Side-chain changes in a minibinder against a DUF434 domain-containing protein

The surface covered by the binder consisted of two helical stretches and the loop between them, with aromatic, aliphatic and charged side chains lying close together. It belonged to a DUF434 domain-containing protein from the Bacteroidota/Chlorobiota group, and the binder was a helical miniprotein of 74 residues. All structures and binding outcomes here were computed predictions, not laboratory measurements.

Target sequence: MPVNRGAHPEDPGLFGDDQCDRLRAAVRDLSWLRTRGYSGDSAPELVGNRYQLKRRQRDAVARSSCSDAERAHRLQGRLPPDAIAGQELHLDGFNVLITIEAMLGGAYAFVGRDAAYRDVDPVQGTYRIAHQTTPALRRLADTLQALRPARVTWHLDRSVSNVGRVTDRIADVSAEAERPWTLDAHAGVDATLKEASAPVVTSDSAVLDASDAWLPLEGLVHARRVPDAHVVDLRPDGERSRETR

Starting binder sequence: SKEERLEELERKFLKEVPGAKKYLAKLIYNPSDDMDIDKLEENFLKSLEKEGFLTEEIKEIIEEFYKLFKEIRQ

Co-folded model of the target and the binder:
């Protein structure tokens, strides 16, 4: 039975416009601590307490924050859309798919200091096929068609439950769109992506830090195919571009 | 300058003193005017001594940092 990737009931109150200044200040403060070498759990706890953040707000702030050096490296590797034509592209499959499903279902996604899109769902356990899965895959297919990569490889963590069913669904959409994506269910997806010589698509910070090139595919899908998604820009004042709309 | 020296001492504190990330973050991030800095220093030194981590070198790092931190805040 497919699930629905909708907003958590509390999220409209937690991430509404009246919260954004406070959340962005928290991202600024946590990023300042990270820049000074304060890794670990104490920094987000201190910042969350100062701004009286709820658990889901703390998660969004933590995922949106990074040191100045991390930000600079990740932004340097961020590709414009026209740079992917004729190239291989490697997808962190579940990471990308879940984010697009969330946007289609009306769940909240966040733009962090590194310009990556992330959700805050506390995902431990299994992936389940959602009502949004096939529509998300079609949005991805349409966006990738316009970008014209030479080859798209989906990397899917073999240990995730239902990987076989997800692989089948991705293959069906690939065949429907006449786009022969390569589907690779294997162990060590993060390690494989960190070692890739071609551009990657992921919001995993460790992979972004290890990568020389990545494509902000979730942001492109948002702008082109799901413009009404709940996307909250948590970048501090002065770090948002004039095109954040 | 005193601020540059404090930053140098902070880096050394983080690198060499056990538990520094947790303890020093609390001191550096938004300290209140009524924070008892001398008591925080005393309690941290006591905790390091109790765990067997307090060498003369580590004690000097901590004491130099706190001395300069207090001078700059005045």

In the starting model, binder Glu10 formed a salt bridge with target Arg36 and a hydrogen bond with target Tyr38, which also touched binder Leu14, Leu24 and Ala25. Binder Lys21, Lys26 and Ile28 met target Ser39, Leu46 and Trp32, respectively, while binder Tyr29 reached both target helices. Each step changed several binder residues and was compared with the parent, the best design up to that point.

The first step changed Lys21 to Glu, Leu24 to Met and Glu63 to Lys. On this prediction, the changes would make binding stronger. Lys21 had hydrogen-bonded to target Ser39, whereas Glu21 lay against target Tyr38, Gly40 and Ser42 and hydrogen-bonded to the backbone of target Gly40 and Ala43. A carboxylate can accept hydrogen bonds from backbone amides, which may explain the gain, although this change was not tested alone. Met24 kept the contact with target Tyr38, and position 63 stayed out of the interface. This design became the parent.

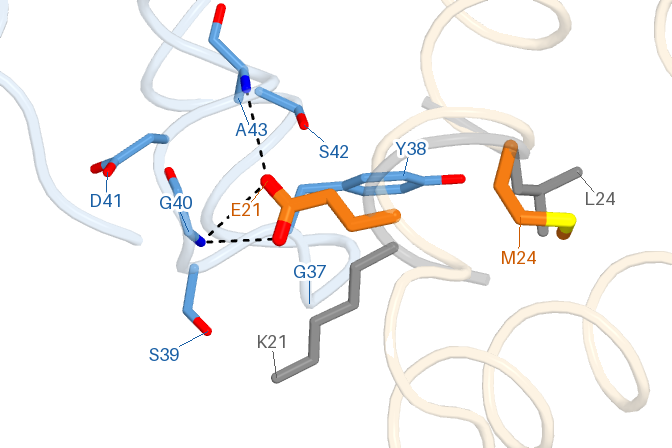
Lys21 to Glu and Leu24 to Met beside target Tyr38, Ser39, Gly40 and Ala43, with old side chains in gray, new ones in orange and target residues in blue. Here and below, any dashes link polar atoms that lie close in one sampled model; the text goes by what most predictions agree on, which may be fewer bonds.

Binding was next evaluated for Met24 to Phe and Tyr29 to Arg, which were predicted to hurt it severely. The variant could not be placed reliably on the target. In the parent, Tyr29 had hydrogen-bonded to target Asp29 and Arg50 while resting on target Leu33, Leu46 and Val47. Arginine would remove the ring and bring positive charge near target Arg50, and Phe24 may also have crowded target Tyr38.

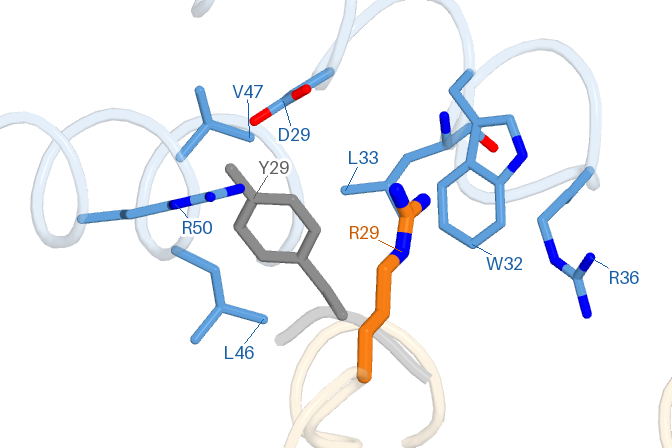
Tyr29 to Arg, overlaid on the parent's pose, near target Asp29, Leu33, Leu46 and Arg50.

For Ile28 to Glu and Asn30 to Glu, predicted binding moved sharply downward. Ile28 had touched target Trp32 and Arg36, and Asn30 had touched target Arg50, but the variant had no dependable binding mode. Although both glutamates were near arginines, the loss of nonpolar contact with the tryptophan may have outweighed any attraction.

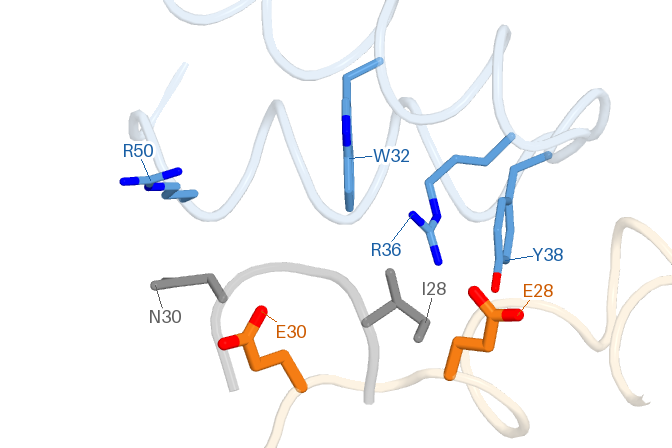
Ile28 to Glu and Asn30 to Glu, overlaid on the parent's pose, near target Trp32, Arg36 and Arg50.

Changing Asn30 to Met and Leu40 to Ile would, by the prediction, strengthen binding. Met30, in the loop after the binder's second helix, lay against target Arg50 as the asparagine had, and position 40 made no lasting target contact in either form. Methionine may better suit the aliphatic stem of arginine, but the contacts did not establish a cause. Both changes were carried forward.

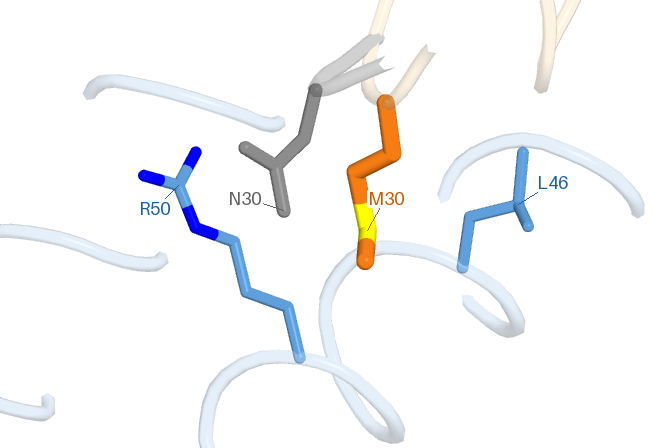
Asn30 to Met beside target Leu46 and Arg50.

The fifth step evaluated Glu7 to Arg, Leu14 to Phe and Ala25 to Ile, which greatly hurt computed binding. Glu7 had made no steady contact, whereas Arg7 sat against the like-charged target Arg36. Phe14 retained the leucine's contacts with target Gly37 and Tyr38. Ala25 had touched only target Tyr38, but Ile25 also reached target Leu33, Ser42, Ala43 and Leu46. Meanwhile, binder Ile28 gained contact with target Tyr38, and binder Tyr29 lost target Leu46. Charge repulsion or crowding by the isoleucine could have cost more than the added contacts supplied.

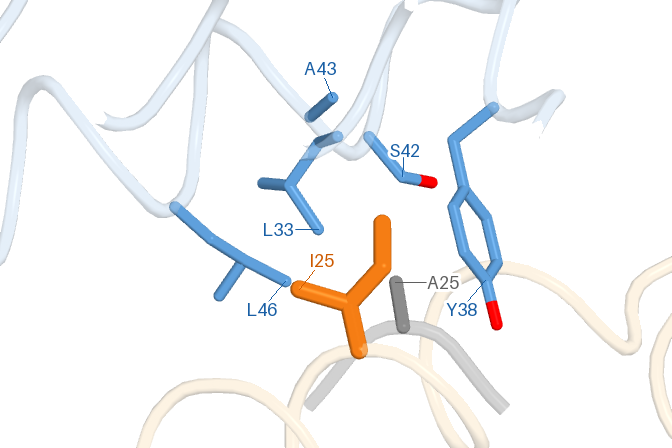
Ala25 to Ile among target Leu33, Tyr38, Ser42, Ala43 and Leu46.

With Glu21 to Leu and Ala25 to Gly, the direction of predicted binding was steeply downward. No convincing complex emerged. Leucine could not reproduce the glutamate's hydrogen bond to the backbone of target Gly40. Glycine removed the methyl group beside target Tyr38 and may also have loosened the binder's second helix.

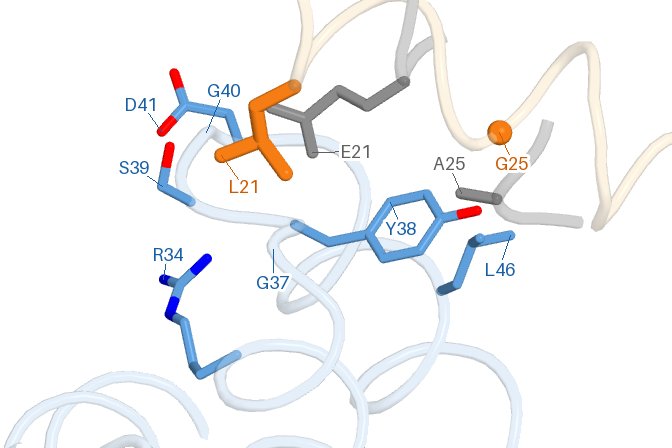
Glu21 to Leu and Ala25 to Gly, overlaid on the parent's pose, near target Tyr38, Gly40 and Leu46.

The seventh step changed Phe13 to Leu and Arg73 to Phe, which on this prediction would make binding stronger. These positions, in the binder's first and fourth helices, had no persistent contact with the target before or after. An effect on the binder's own fold was possible, but the interface offered no explanation. The design became the new parent.

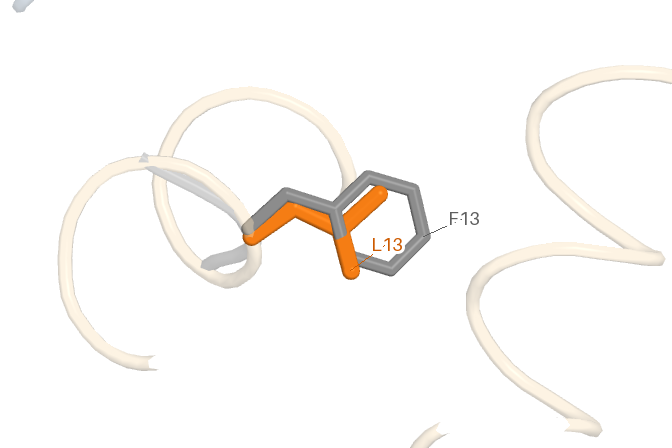
Phe13 to Leu, with no target residue close enough to be drawn.

Binding was then evaluated for Glu10 to Gln, Leu14 to Ile and Ala25 to Phe, which were predicted to harm it greatly. The binder's placement became uncertain. Glutamine lacked the charge for the salt bridge with target Arg36, and isoleucine altered the shape facing target Gly37 and Tyr38. Phenylalanine probably needed more room than the alanine had occupied beside that tyrosine.

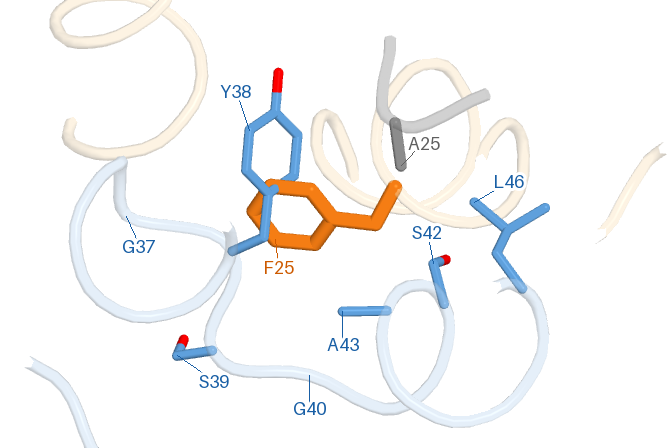
Ala25 to Phe, overlaid on the parent's pose, near target Tyr38, Ser42, Ala43 and Leu46.

After Lys22 to Leu and Ala25 to Trp, modelled binding fell far below that of the parent. No trustworthy bound structure was obtained. Lys22 had only grazed target Ser42, so the large indole replacing a methyl group against target Tyr38 seemed the likelier cause, though the two changes were not separated.

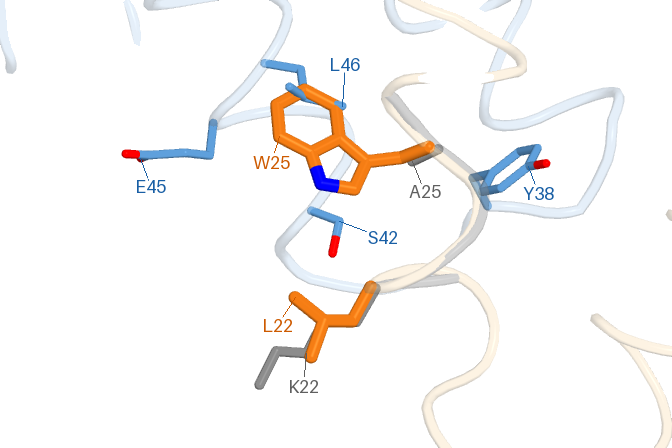
Ala25 to Trp and Lys22 to Leu, overlaid on the parent's pose, near target Tyr38, Ser42 and Leu46.

According to the next prediction, Glu21 to Met and Ala25 to Thr would make binding much weaker. The complex was poorly defined. Methionine approximated the glutamate's length but lacked the carboxylate that had bonded to target Gly40. Threonine added a branched, polar side chain beside target Tyr38, and it is also less favorable in helices than alanine.

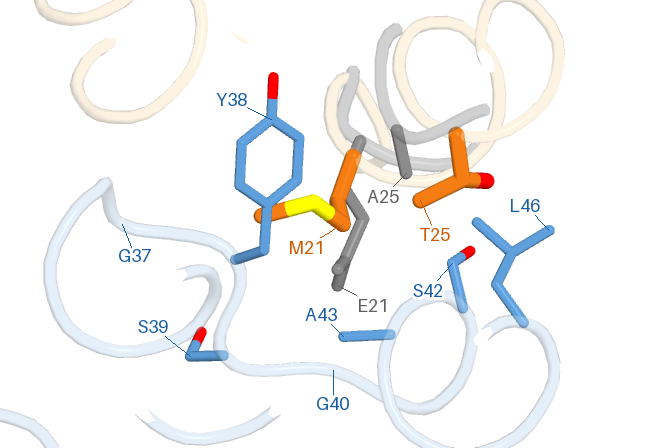
Glu21 to Met and Ala25 to Thr, overlaid on the parent's pose, near target Tyr38, Gly40 and Ser42.

Glu21 to Met was also evaluated with Tyr29 to Leu, and the pair badly hurt predicted binding. The variant found no reliable position on the target. Leucine remained suitably nonpolar for target Leu33, Leu46 and Val47, but it could not make the tyrosine's hydrogen bonds to target Asp29 and Arg50. Losing these along with the bond to target Gly40 plausibly weakened two separate anchors.

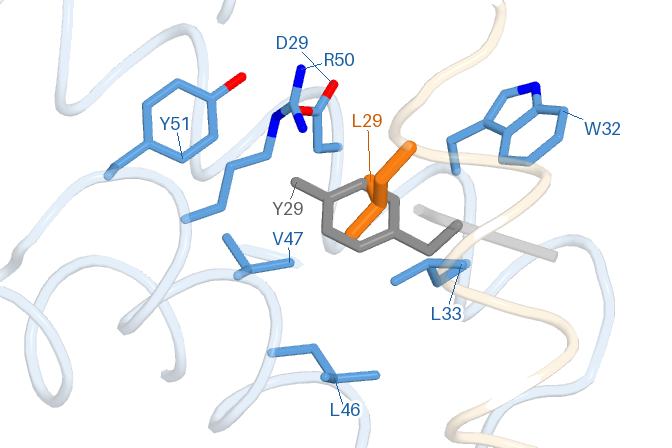
Tyr29 to Leu near target Asp29, Leu33, Leu46, Val47 and Arg50.

For Glu10 to Asn and Ala25 to Lys, computed binding dropped steeply. The bound arrangement was unresolved. Asparagine, shorter than glutamate and neutral, gave up the salt bridge with target Arg36 and might not have reached target Tyr38. Lysine would have pushed a long, charged chain into the small space beside the same tyrosine.

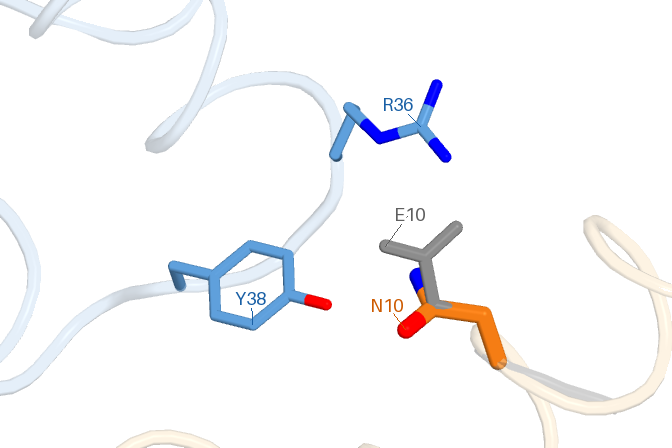
Glu10 to Asn, overlaid on the parent's pose, near target Arg36 and Tyr38.

The thirteenth step, Ala25 to Tyr with Tyr29 to Asp, was predicted to make binding far weaker. Its model was too uncertain to assign contacts. Tyr25 probably crowded target Tyr38, while aspartate would have left the nonpolar patch around target Leu33 uncovered and brought a like charge toward target Asp29.

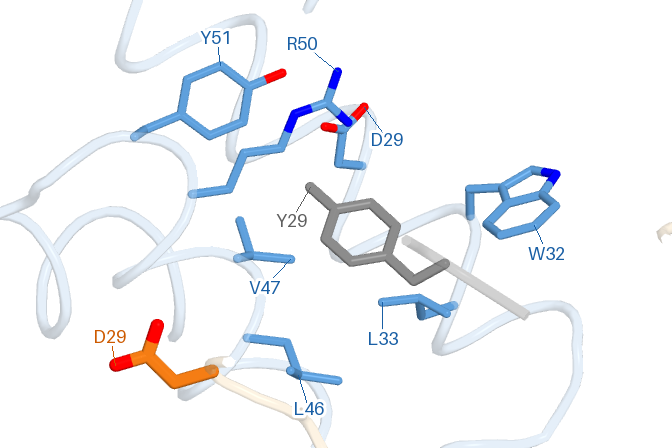
Tyr29 to Asp, overlaid on the parent's pose, near target Asp29, Leu33, Val47 and Arg50.

Binding was evaluated for Leu14 to Lys, Glu21 to Met and Ala25 to Leu, which together were predicted to hurt it severely. No credible complex resulted. All three original residues had touched target Tyr38, so the step added charge, removed a hydrogen-bond acceptor and increased bulk around a single target side chain. Any of these could have contributed.

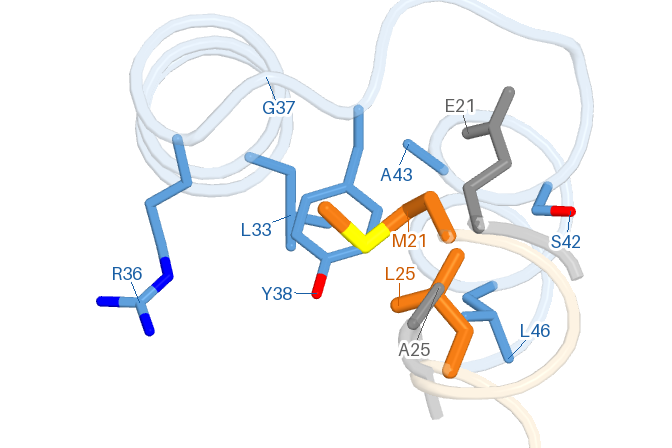
Glu21 to Met and Ala25 to Leu, overlaid on the parent's pose, near target Tyr38, Ser42 and Ala43.

With Leu14 to Tyr, Lys22 to Ala and Lys26 to Gln, expected binding went sharply down. In the parent, Leu14 had rested on target Gly37 and Tyr38, Lys22 had brushed target Ser42, and Lys26 had lain against target Leu46. The variant could not be positioned with confidence. Tyrosine may have fitted poorly against the target loop, or replacing the lysines may have cost useful packing or charge.

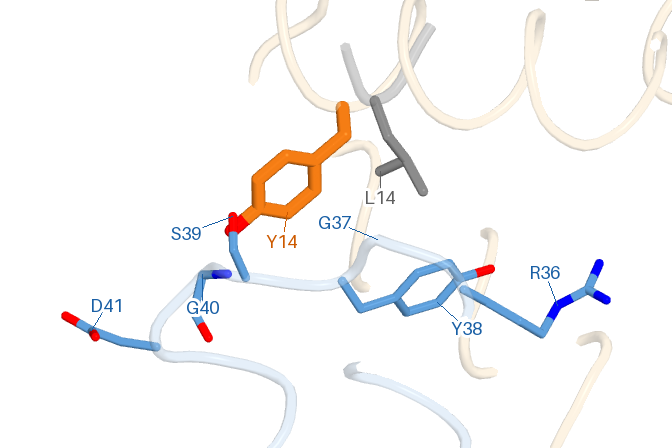
Leu14 to Tyr near target Arg36, Gly37 and Tyr38.

Changing Glu21 to Leu and Ile28 to Glu would, as modelled, make binding much weaker. No clear binding mode remained. Ile28 had contacted target Trp32, Arg36 and Tyr38 in this parent, and Glu21 had bonded to target Gly40. The step in effect moved a carboxylate from a site with a backbone partner to one flanked by aromatic rings, a likely mismatch at both positions.

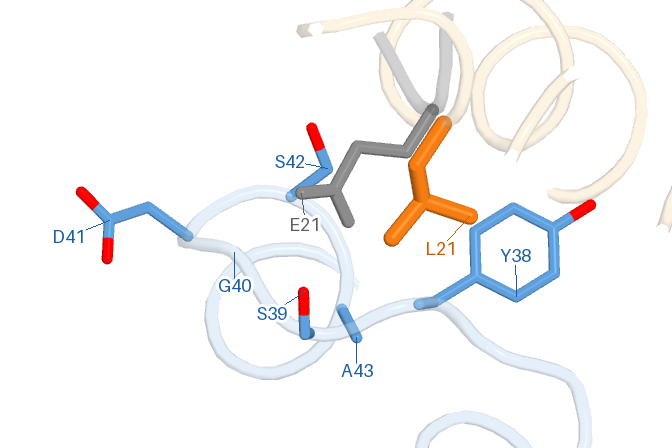
Glu21 to Leu, overlaid on the parent's pose, near target Tyr38, Gly40 and Ser42.

The seventeenth step evaluated Leu14 to Lys and Glu21 to Met, which greatly hurt predicted binding. The binder again lacked a well-defined position. Charge against target Gly37 and Tyr38, or loss of the bond to target Gly40, could have accounted for this. Because binder Ala25 was retained, the pair proved sufficient for a large predicted loss without the leucine that had accompanied it in the fourteenth step.

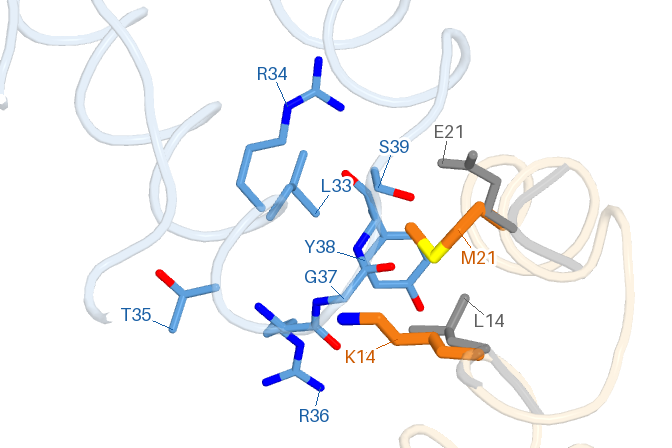
Glu21 to Met and Leu14 to Lys, overlaid on the parent's pose, near target Gly37, Tyr38 and Ser39.

The best design overall came from the seventh step. It carried Phe13 to Leu, Lys21 to Glu, Leu24 to Met, Asn30 to Met, Leu40 to Ile, Glu63 to Lys and Arg73 to Phe. Its predicted binding was far better than that of the starting design, and its confidently modelled interface included a further salt bridge from binder Glu7 to target Arg36.

Final binder sequence: SKEERLEELERKLLKEVPGAEKYMAKLIYMPSDDMDIDKIEENFLKSLEKEGFLTEEIKEIIKEFYKLFKEIFQ

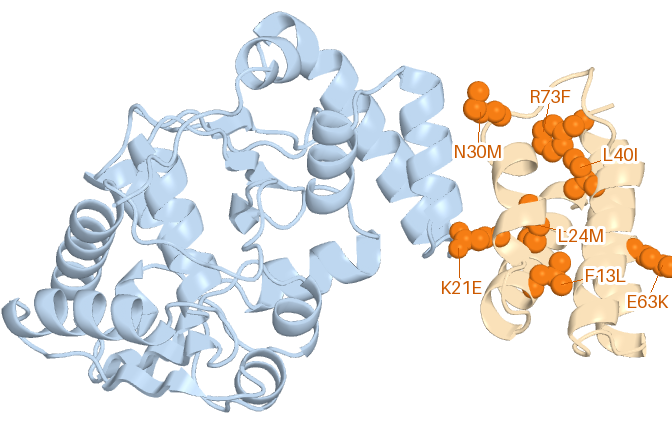
The whole final complex, with the target in pale blue, the binder in pale orange and side chains that differ from the start as orange spheres.

Taken together, the predictions favored a binder that surrounded target Tyr38 with aliphatic Leu14, flexible Met24 and small Ala25. They favored acidic side chains at the edges of this cluster, with Glu21 bonding to the backbone of target Gly40 and Glu7 and Glu10 pairing with target Arg36. Further along the binder, they favored nonpolar Ile28 against target Trp32, and the long chains of Lys26 and Met30 against target Leu46 and Arg50, respectively. Binder Tyr29 supplied both a ring for target Leu33, Leu46 and Val47 and hydrogen bonds to target Asp29 and Arg50.

Because changes always came in groups, each of these preferences was an inference. The predictions disfavored every combination that replaced binder Ala25, whether with glycine or something larger, and every one that replaced Tyr29, Leu14, Glu10 or Glu21. They also argued against an acid at binder position 28 and a positive charge facing target Arg36.